# Varying a two-helix minibinder against GMP synthase

The starting design was an 83-residue minibinder whose two helices lay against the type-1 glutamine amidotransferase domain of GMP synthase from Exiguobacterium sibiricum. Every structure and outcome here was computed rather than measured.

Target sequence: MILVLDFGGQYNQLITRRIRDLGVYSELHSHKITAAEVKDIAPAGIIFSGGPRSVYAEDAYRCDPEIFDLGIPIFGICYGMQLMSQHFGGTVERAGHREYGKATLTLNDPSPMYANLPLEQTVWMSHSDLVTSVPNGFVVDGTNVSCPIASIKNEELKMYGVQYHPEVNHTMFGKELLKNFLFEVCQCTGD

Starting binder: SMEAMRLLRQYMRLEKALQAKLAELKKAMARVRELEAAGGPENAAALARAEKELERIEHQIFDIEVRRTNVMDELEEVIRREQ

Co-folded model of the target and the binder:
């Protein structure tokens, strides 16, 4: 089963539907879930959804930081990537140029998240903040002209993040990316 | 079929609405950049209002993206069933 954390974004139901369409059970839980509760659920992987707030805001939605220590694969989407990056010592700042719409993602030495996917892809960007420094232990495996840190990987921890939205149909290979997280990274069986 | 044509028309309406909102977003972003460049405390209230308007437009775009994705998923299913 896959745990999806809700950070207030509008795309949460798309994420859960995509997972279900791939034959995997998922649960949507509040960002307030504790690490102890996550450990009791024992999910095969965790998805941090997008959200409308800036991670540097005083009222930003956050997660229990001990969740990052449970040894469970994590995939952070948009706000979720930014939150994960902040936790591991990266920086998040407001973008000089907000990126909205179709954009080209260019991959370099891509993680298993991109198994059998093209090195250049059309993705949907929808963000006003950027990760501006690479979090400790992570490597950038995807870039865009307006978003140099568009995809990050930590294969040792099985933690991955993307600034774009794989859950919407404008991201050409978004379903395949989610499939790779479920089956290549989390080792789900599709039962 | 009539169902597929209805969904396609709905998709095209949402696409047009999205393009209109992206144009509004571009103007809202330009307004925020203008106020940031001007700076100073005399522009702080106007900047705050412009940032709130930008956020409102961003949420509307997200809503349209969700609805458009739902319509495309349904259209693909209808086309699959008709084959």
């Amino acid at each position: 089963m896959i745990l999806v954390l809700d950070f207030g974004g509008q795309y949460n139901q798309l994420i859960t539907r995509r997972i279900r369409d791939l034959g995997v059970y998922s649960e949507l839980h509040s960002h307030k879930i504790t690490a102890a509760e996550v450990k009791d659920i024992a999910p095969a992987g965790i998805i941090f959804s997008g959200g409308p707030r800036s991670v540097y805001a005083e009222d930003a939605y956050r997660c229990d930081p001990e969740i990052f220590d449970l040894g469970i694969p994590i995939f952070g989407i948009c706000y979720g990537m930014q939150l994960m990056s902040q936790h591991f010592g990266g920086t998040v700042e407001r973008a000089g140029h907000r990126e909205y719409g179709k954009a080209t993602l260019t991959l370099n030495d891509p993680s298993p998240m991109y198994a059998n996917l093209p090195l250049e892809q059309t993705v949907w960007m929808s963000h006003s903040d950027l990760v501006t420094s690479v979090p400790n232990g992570f490597v950038v495996d995807g870039t865009n002209v307006s978003c140099p840190i568009a995809s990050i990987k930590n294969e040792e921890l099985k933690m991955y993040g993307v600034q774009y939205h794989p859950e919407v149909n404008h991201t050409m290979f978004g379903k395949e990316l989610l499939k790779n997280f479920l089956f290549e990274v989390c080792q789900c069986t599709g039962d | 079929s009539m169902e597929a044509m209805r969904l396609l028309r709905q998709y095209m309406r949402l696409e047009k609405a999205l393009q209109a909102k992206l144009a509004e977003l571009k103007k809202a972003m330009a307004r925020v950049r203008e106020l940031e460049a001007a700076g100073g405390p005399e522009n702080a209230a106007a900047l705050a209002r412009a940032e709130k308007e930008l956020e409102r437009i961003e949420h509307q775009i997200f809503d349209i993206e969700v609805r458009r994705t739902n319509v495309m998923d349904e259209l693909e299913e209808v086309i699959r069933r008709e084959q």

Helix 2 supplied most of the interface. Its E51 and E58 formed salt bridges with target R94 and R98, while F62, E65 and V66 gathered around target Y11. Further along, T69 hydrogen-bonded to target N169, and D73 paired with target R17, R18 and K175. Helix 1 rested L18, L25 and M29 against a surface formed by target W124, Y100 and R98.

## Step 1: M29Y, E65Q and T69E

Binder M29 had touched target R98 and Y100, E65 had leaned on target Y11 and W124, and T69 had met target L14 and N169. With these substitutions, predicted binding came out weaker than for the starting design. The variant could not be placed reliably, leaving the cause unclear.

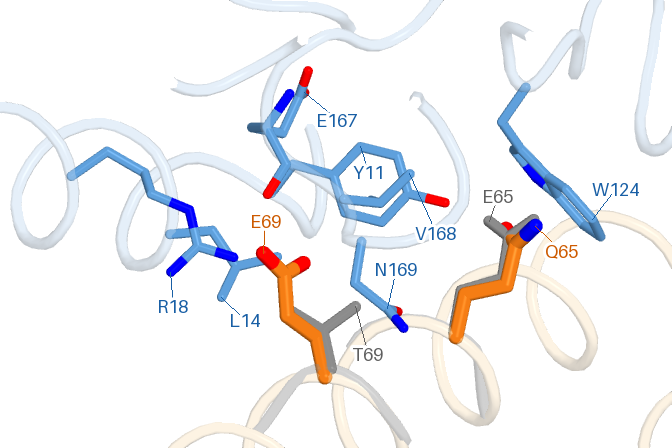
T69E and E65Q laid onto the earlier pose near target Y11, W124 and N169, with old side chains gray, new ones orange and target residues blue. Here and below, any dashes link polar atoms that lie close in one sampled model; the discussion ignores those that don't recur across predictions.

## Step 2: H59K

On helix 2, H59 had only grazed target Q10 and P52. The H59K variant roughly kept its predicted affinity and was not carried forward. Lysine also just brushed Q10, suggesting that this position contributed little.

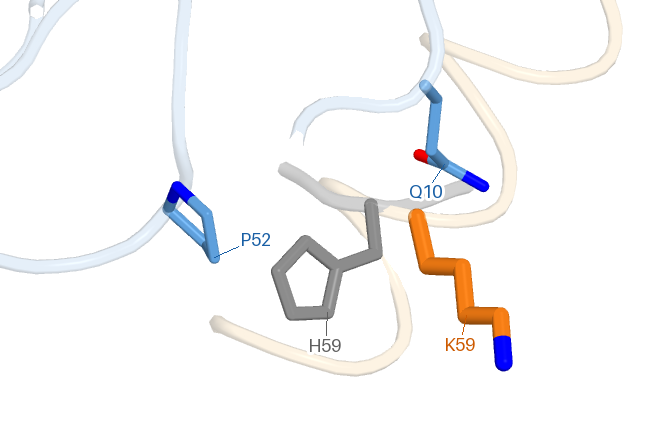
H59K beside target Q10 and P52.

## Step 3: Y11L, E15H and E58F

The binder's Y11 and E15 had skimmed target N169 and H170, while E58 had bridged to target R98 and hydrogen-bonded to Y100. Modelled binding deteriorated against the starting design. No dependable pose emerged to show which substitution mattered.

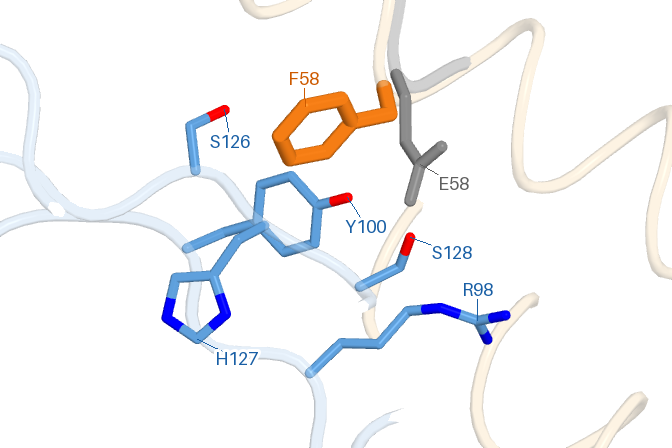
E58F laid onto the earlier pose near target R98 and Y100.

## Step 4: L18Y, N70Q and D73T

Binder L18 had rested on target W124, N70 had hydrogen-bonded to target R17, and D73 had faced the basic cluster of R17, R18 and K175. Following these substitutions, the target was expected to be bound less well. The pose was uncertain, though removing a negative charge from that cluster was a plausible cost.

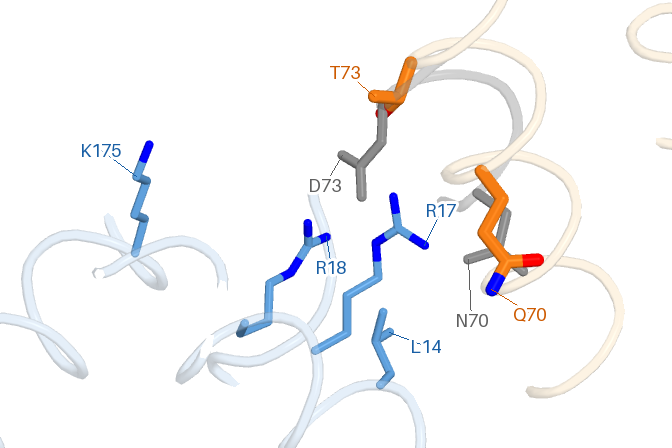
D73T and N70Q near target R17, R18 and K175.

## Step 5: E65V

Midway along helix 2, E65 had lain against the rings of target Y11 and W124. With E65V, predicted binding came out stronger, and the variant became the current lead. Valine kept both contacts and added target V168 and H170, while binder T69 also reached V168. A compact nonpolar side chain probably suited this aromatic patch better than a carboxylate, which is costly to withdraw from water.

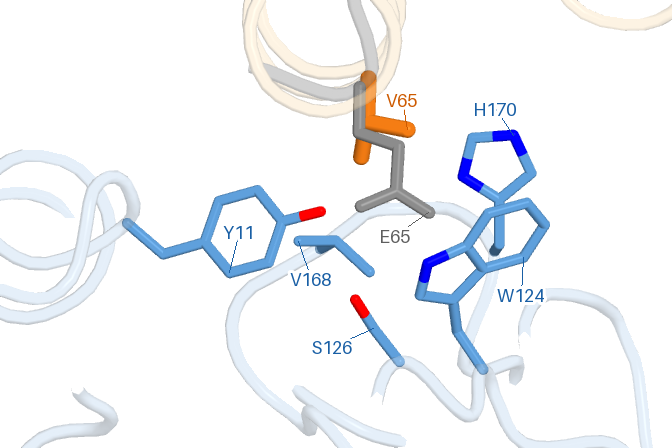
E65V among target Y11, W124, V168 and H170.

## Step 6: Y11Q, E15L and D73Y

Binder Y11 and E15 had sat at the fringe, whereas D73 still held the target's basic cluster. This variant lost predicted affinity relative to the current lead. Neither new helix 1 residue made steady contact. Y73 lay against target R17 and R18 and hydrogen-bonded to R18, but the aspartate's salt bridges were gone, as was that between binder E76 and target K175. Lost charge pairing was the likeliest explanation.

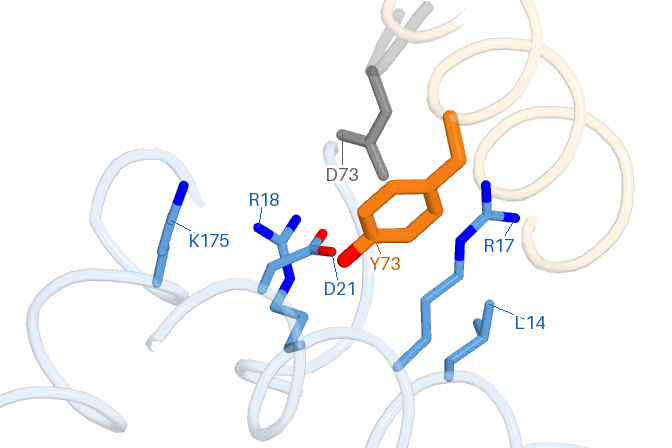
D73Y near target R17, R18 and K175.

## Step 7: R68E

On helix 2, R68 had hydrogen-bonded to target H170 while sitting near the positive charge of target K102. Computed binding improved greatly, and R68E joined E65V in the current lead. Glutamate preserved the H170 contacts, and new hydrogen bonds linked binder R33 to target H97 and the backbone of binder T69 to target N169. Reversing the charge probably relieved repulsion from K102.

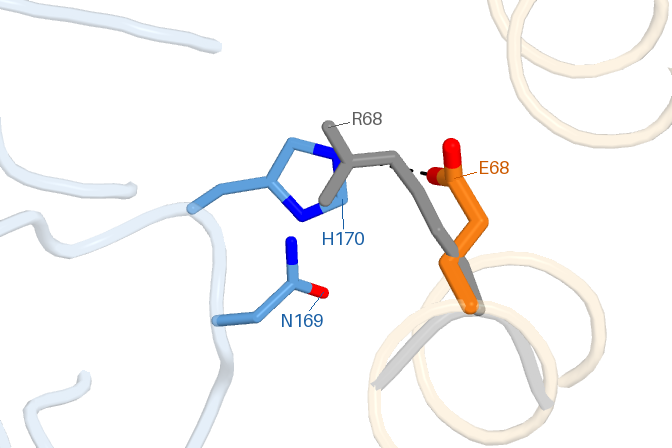
R68E beside target N169 and H170.

## Step 8: F62L

Binder F62 had nestled against target Q10 and Y11. Following F62L, the target was expected to be bound about as well as by the current lead, which retained phenylalanine. Leucine reached the same residues, so an aromatic ring appeared unnecessary.

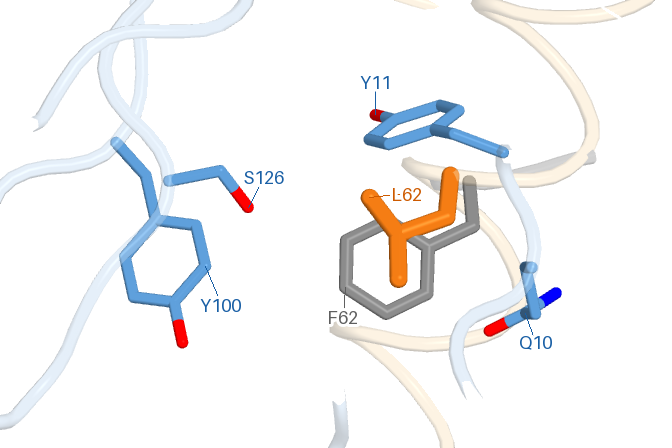
F62L against target Q10 and Y11.

## Step 9: E36Y, N70W and D73Q

Binder E36 had paired with target R94, N70 had hydrogen-bonded to target R17, and D73 had engaged the basic cluster. With these substitutions, predicted binding came out far weaker. Y36 had no steady partner, W70 leaned on target L14 and R17, and Q73 touched target R17 and R18, hydrogen-bonding to the former. Losing salt bridges at both ends of the interface probably hurt, although tryptophan's bulk may have contributed.

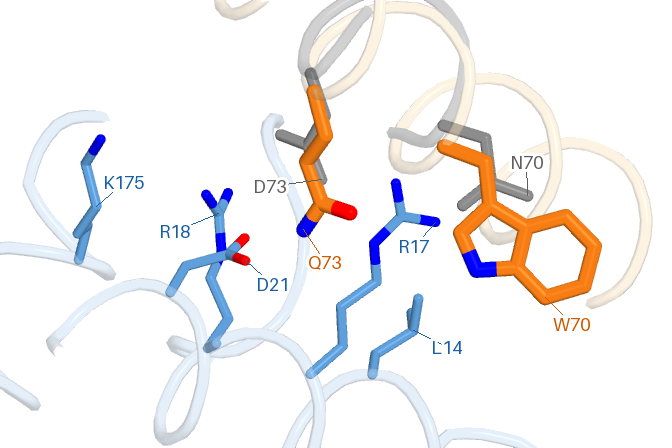
D73Q and N70W near target L14, R17, R18 and K175.

## Step 10: L22I, M29R and E76V

Binder L22 had brushed target Y100 and W124, M29 had rested on target R98, and E76 had bridged to target K175. The variant lost modelled affinity. I22 only grazed W124, V76 lost hold of K175, and R29 hydrogen-bonded to the backbone of R98. Making the binder more positive beside basic target residues may have outweighed that new bond.

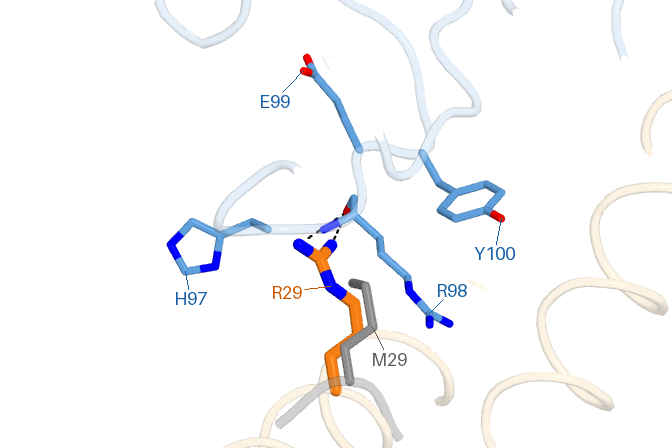
M29R near target R98 and Y100.

## Step 11: E58F, T69E and D73E

Along helix 2, E58 had engaged target R98 and Y100, T69 had fitted against target L14, V168 and N169, and D73 had held the basic cluster. Predicted binding deteriorated sharply. F58 kept only the packing against Y100. E69 gained a salt bridge to target R18 but lost its own backbone's bond to N169, and E73 paired with target R17 and R20, abandoning R18 and K175. The longer acids may have fitted poorly, but their effects could not be separated from E58F.

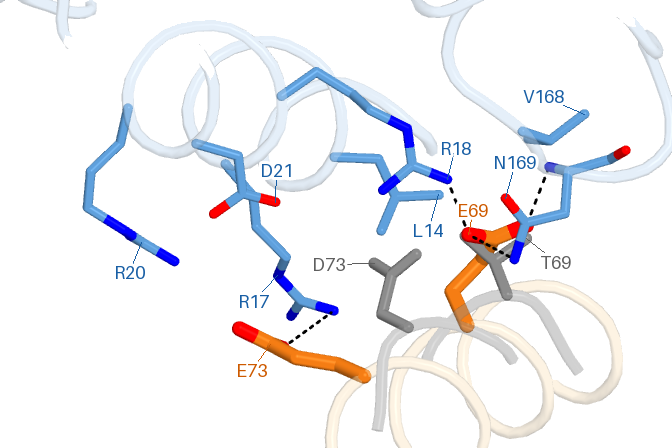
T69E and D73E near target R17, R18, R20 and N169.

## Step 12: R33Y, E58I and M72Y

Binder R33 had hydrogen-bonded to target H97, E58 had bonded to target R98 and Y100, and M72 had touched target N169. Following these substitutions, the target was expected to be bound about equally well, and the current lead stood. Y33 made no lasting contact, while I58 and Y72 still met Y100 and N169 respectively. The polar bonds of E58 seemed dispensable, unless another substitution compensated.

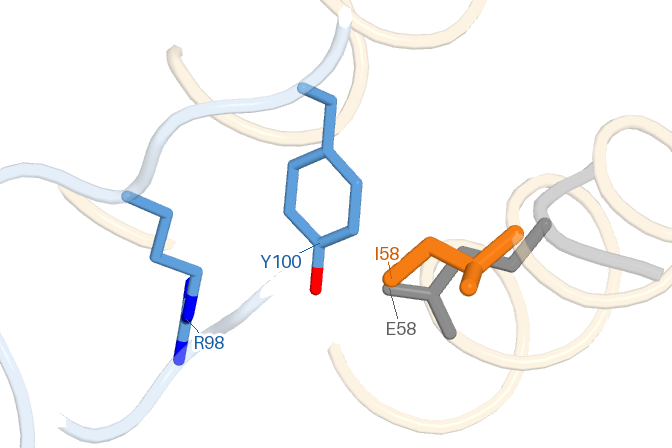
E58I beside target R98 and Y100.

## Step 13: E15Y

In the current lead, E15 on helix 1 had hydrogen-bonded to target H170. With E15Y, computed binding came out about equal, so glutamate stayed. Tyrosine lay against the histidine, apparently trading a hydrogen bond for packing of similar value.

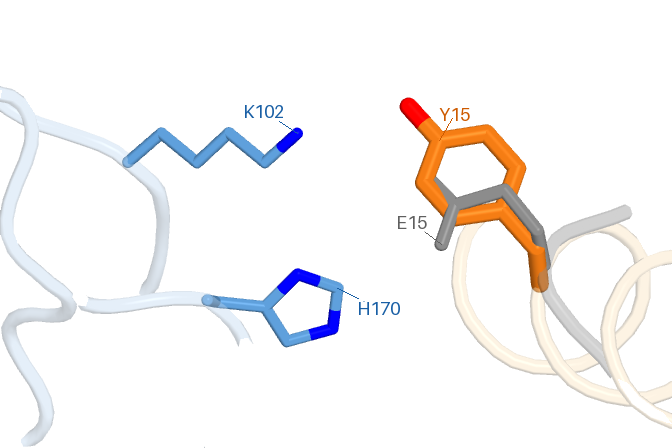
E15Y near target K102 and H170.

## Step 14: R33L

Binder R33 had rested on target H97 and hydrogen-bonded to it. The R33L variant roughly kept its predicted affinity and was set aside. Leucine found no consistent partner, implying that the H97 contact added little.

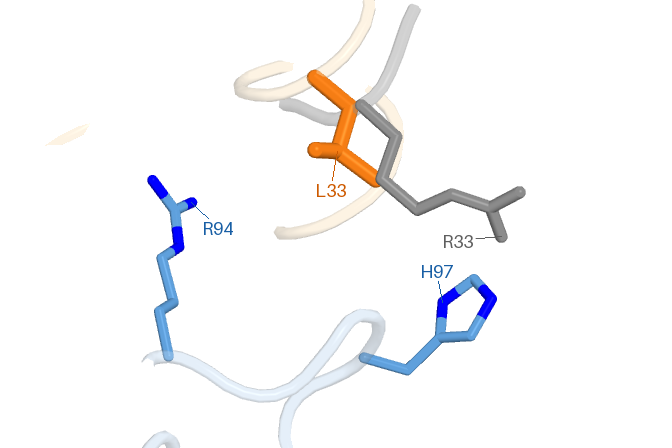
R33L near target R94 and H97.

## Step 15: M29D, L54F and T69S

Binder M29 and L54 had both leaned on target R98, and T69 had met target L14, V168 and N169. Modelled binding improved, and all three substitutions entered the current lead. D29 formed a salt bridge with R98, as did binder E51, while E58 gave up its own. F54 spanned target R98 and Y100, and S69 kept the N169 hydrogen bonds with less packing. Better charge pairing and ring contact around R98 could explain the gain, though no substitution was tested alone.

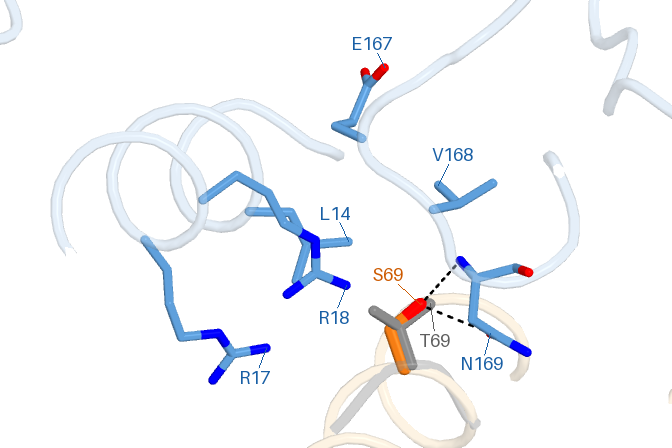
T69S near target L14, V168 and N169.

## Step 16: D29W

The newly installed D29 on helix 1 had paired with target R98. Following D29W, the target was expected to be bound less well than by the current lead. Tryptophan lay across target R94 and R98, but the bridges to R98 from binder positions 29 and 51 disappeared. Charge seemed more useful here than bulk.

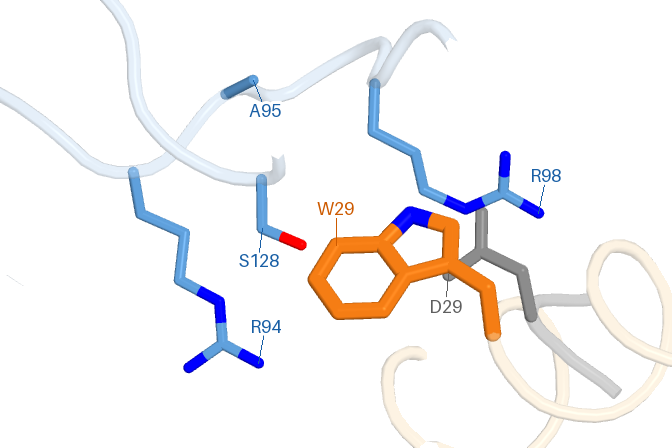
D29W near target R94 and R98.

## The resulting design

The best design came from step 15 and carried M29D, L54F, E65V, R68E and T69S. Its predicted binding was far better than the starting design's, and its interface was modelled with confidence.

Final binder: SMEAMRLLRQYMRLEKALQAKLAELKKADARVRELEAAGGPENAAALARAEKEFERIEHQIFDIVVRESNVMDELEEVIRREQ

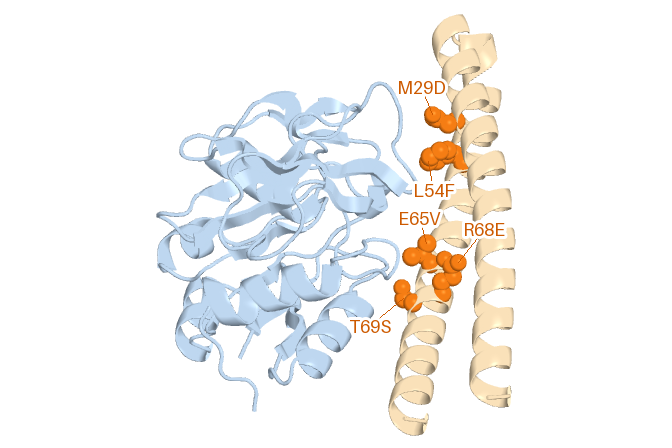
The whole final complex, with the target pale blue, the binder pale orange and side chains that differ from the start as orange spheres.

## What this target wants from a binder

The predictions favored a nonpolar center flanked by acids. The clearest evidence, from single substitutions, supported a compact hydrophobic residue at binder position 65, against target Y11 and W124, and glutamate over arginine at 68, near target K102 and H170. Phenylalanine and leucine served about equally at 62.

At one end, the predictions favored aspartate at binder position 29 facing target R98. At the other, they favored aspartate at 73 and glutamate at 76 facing the target's basic cluster. Every variant that replaced D73 fared worse, although each carried other substitutions. Grouped changes also pointed to an aromatic ring at 54, against target R98 and Y100, and a small hydroxyl side chain at 69, bonded to target N169. Binder positions 15, 33 and 59 tolerated the single substitutions tried.

The predictions argued against putting a charge in the aromatic patch, placing positive residues beside the target's lysines and arginines, using glutamate at 69, or exchanging the salt bridges at 29 and 73 for bulk.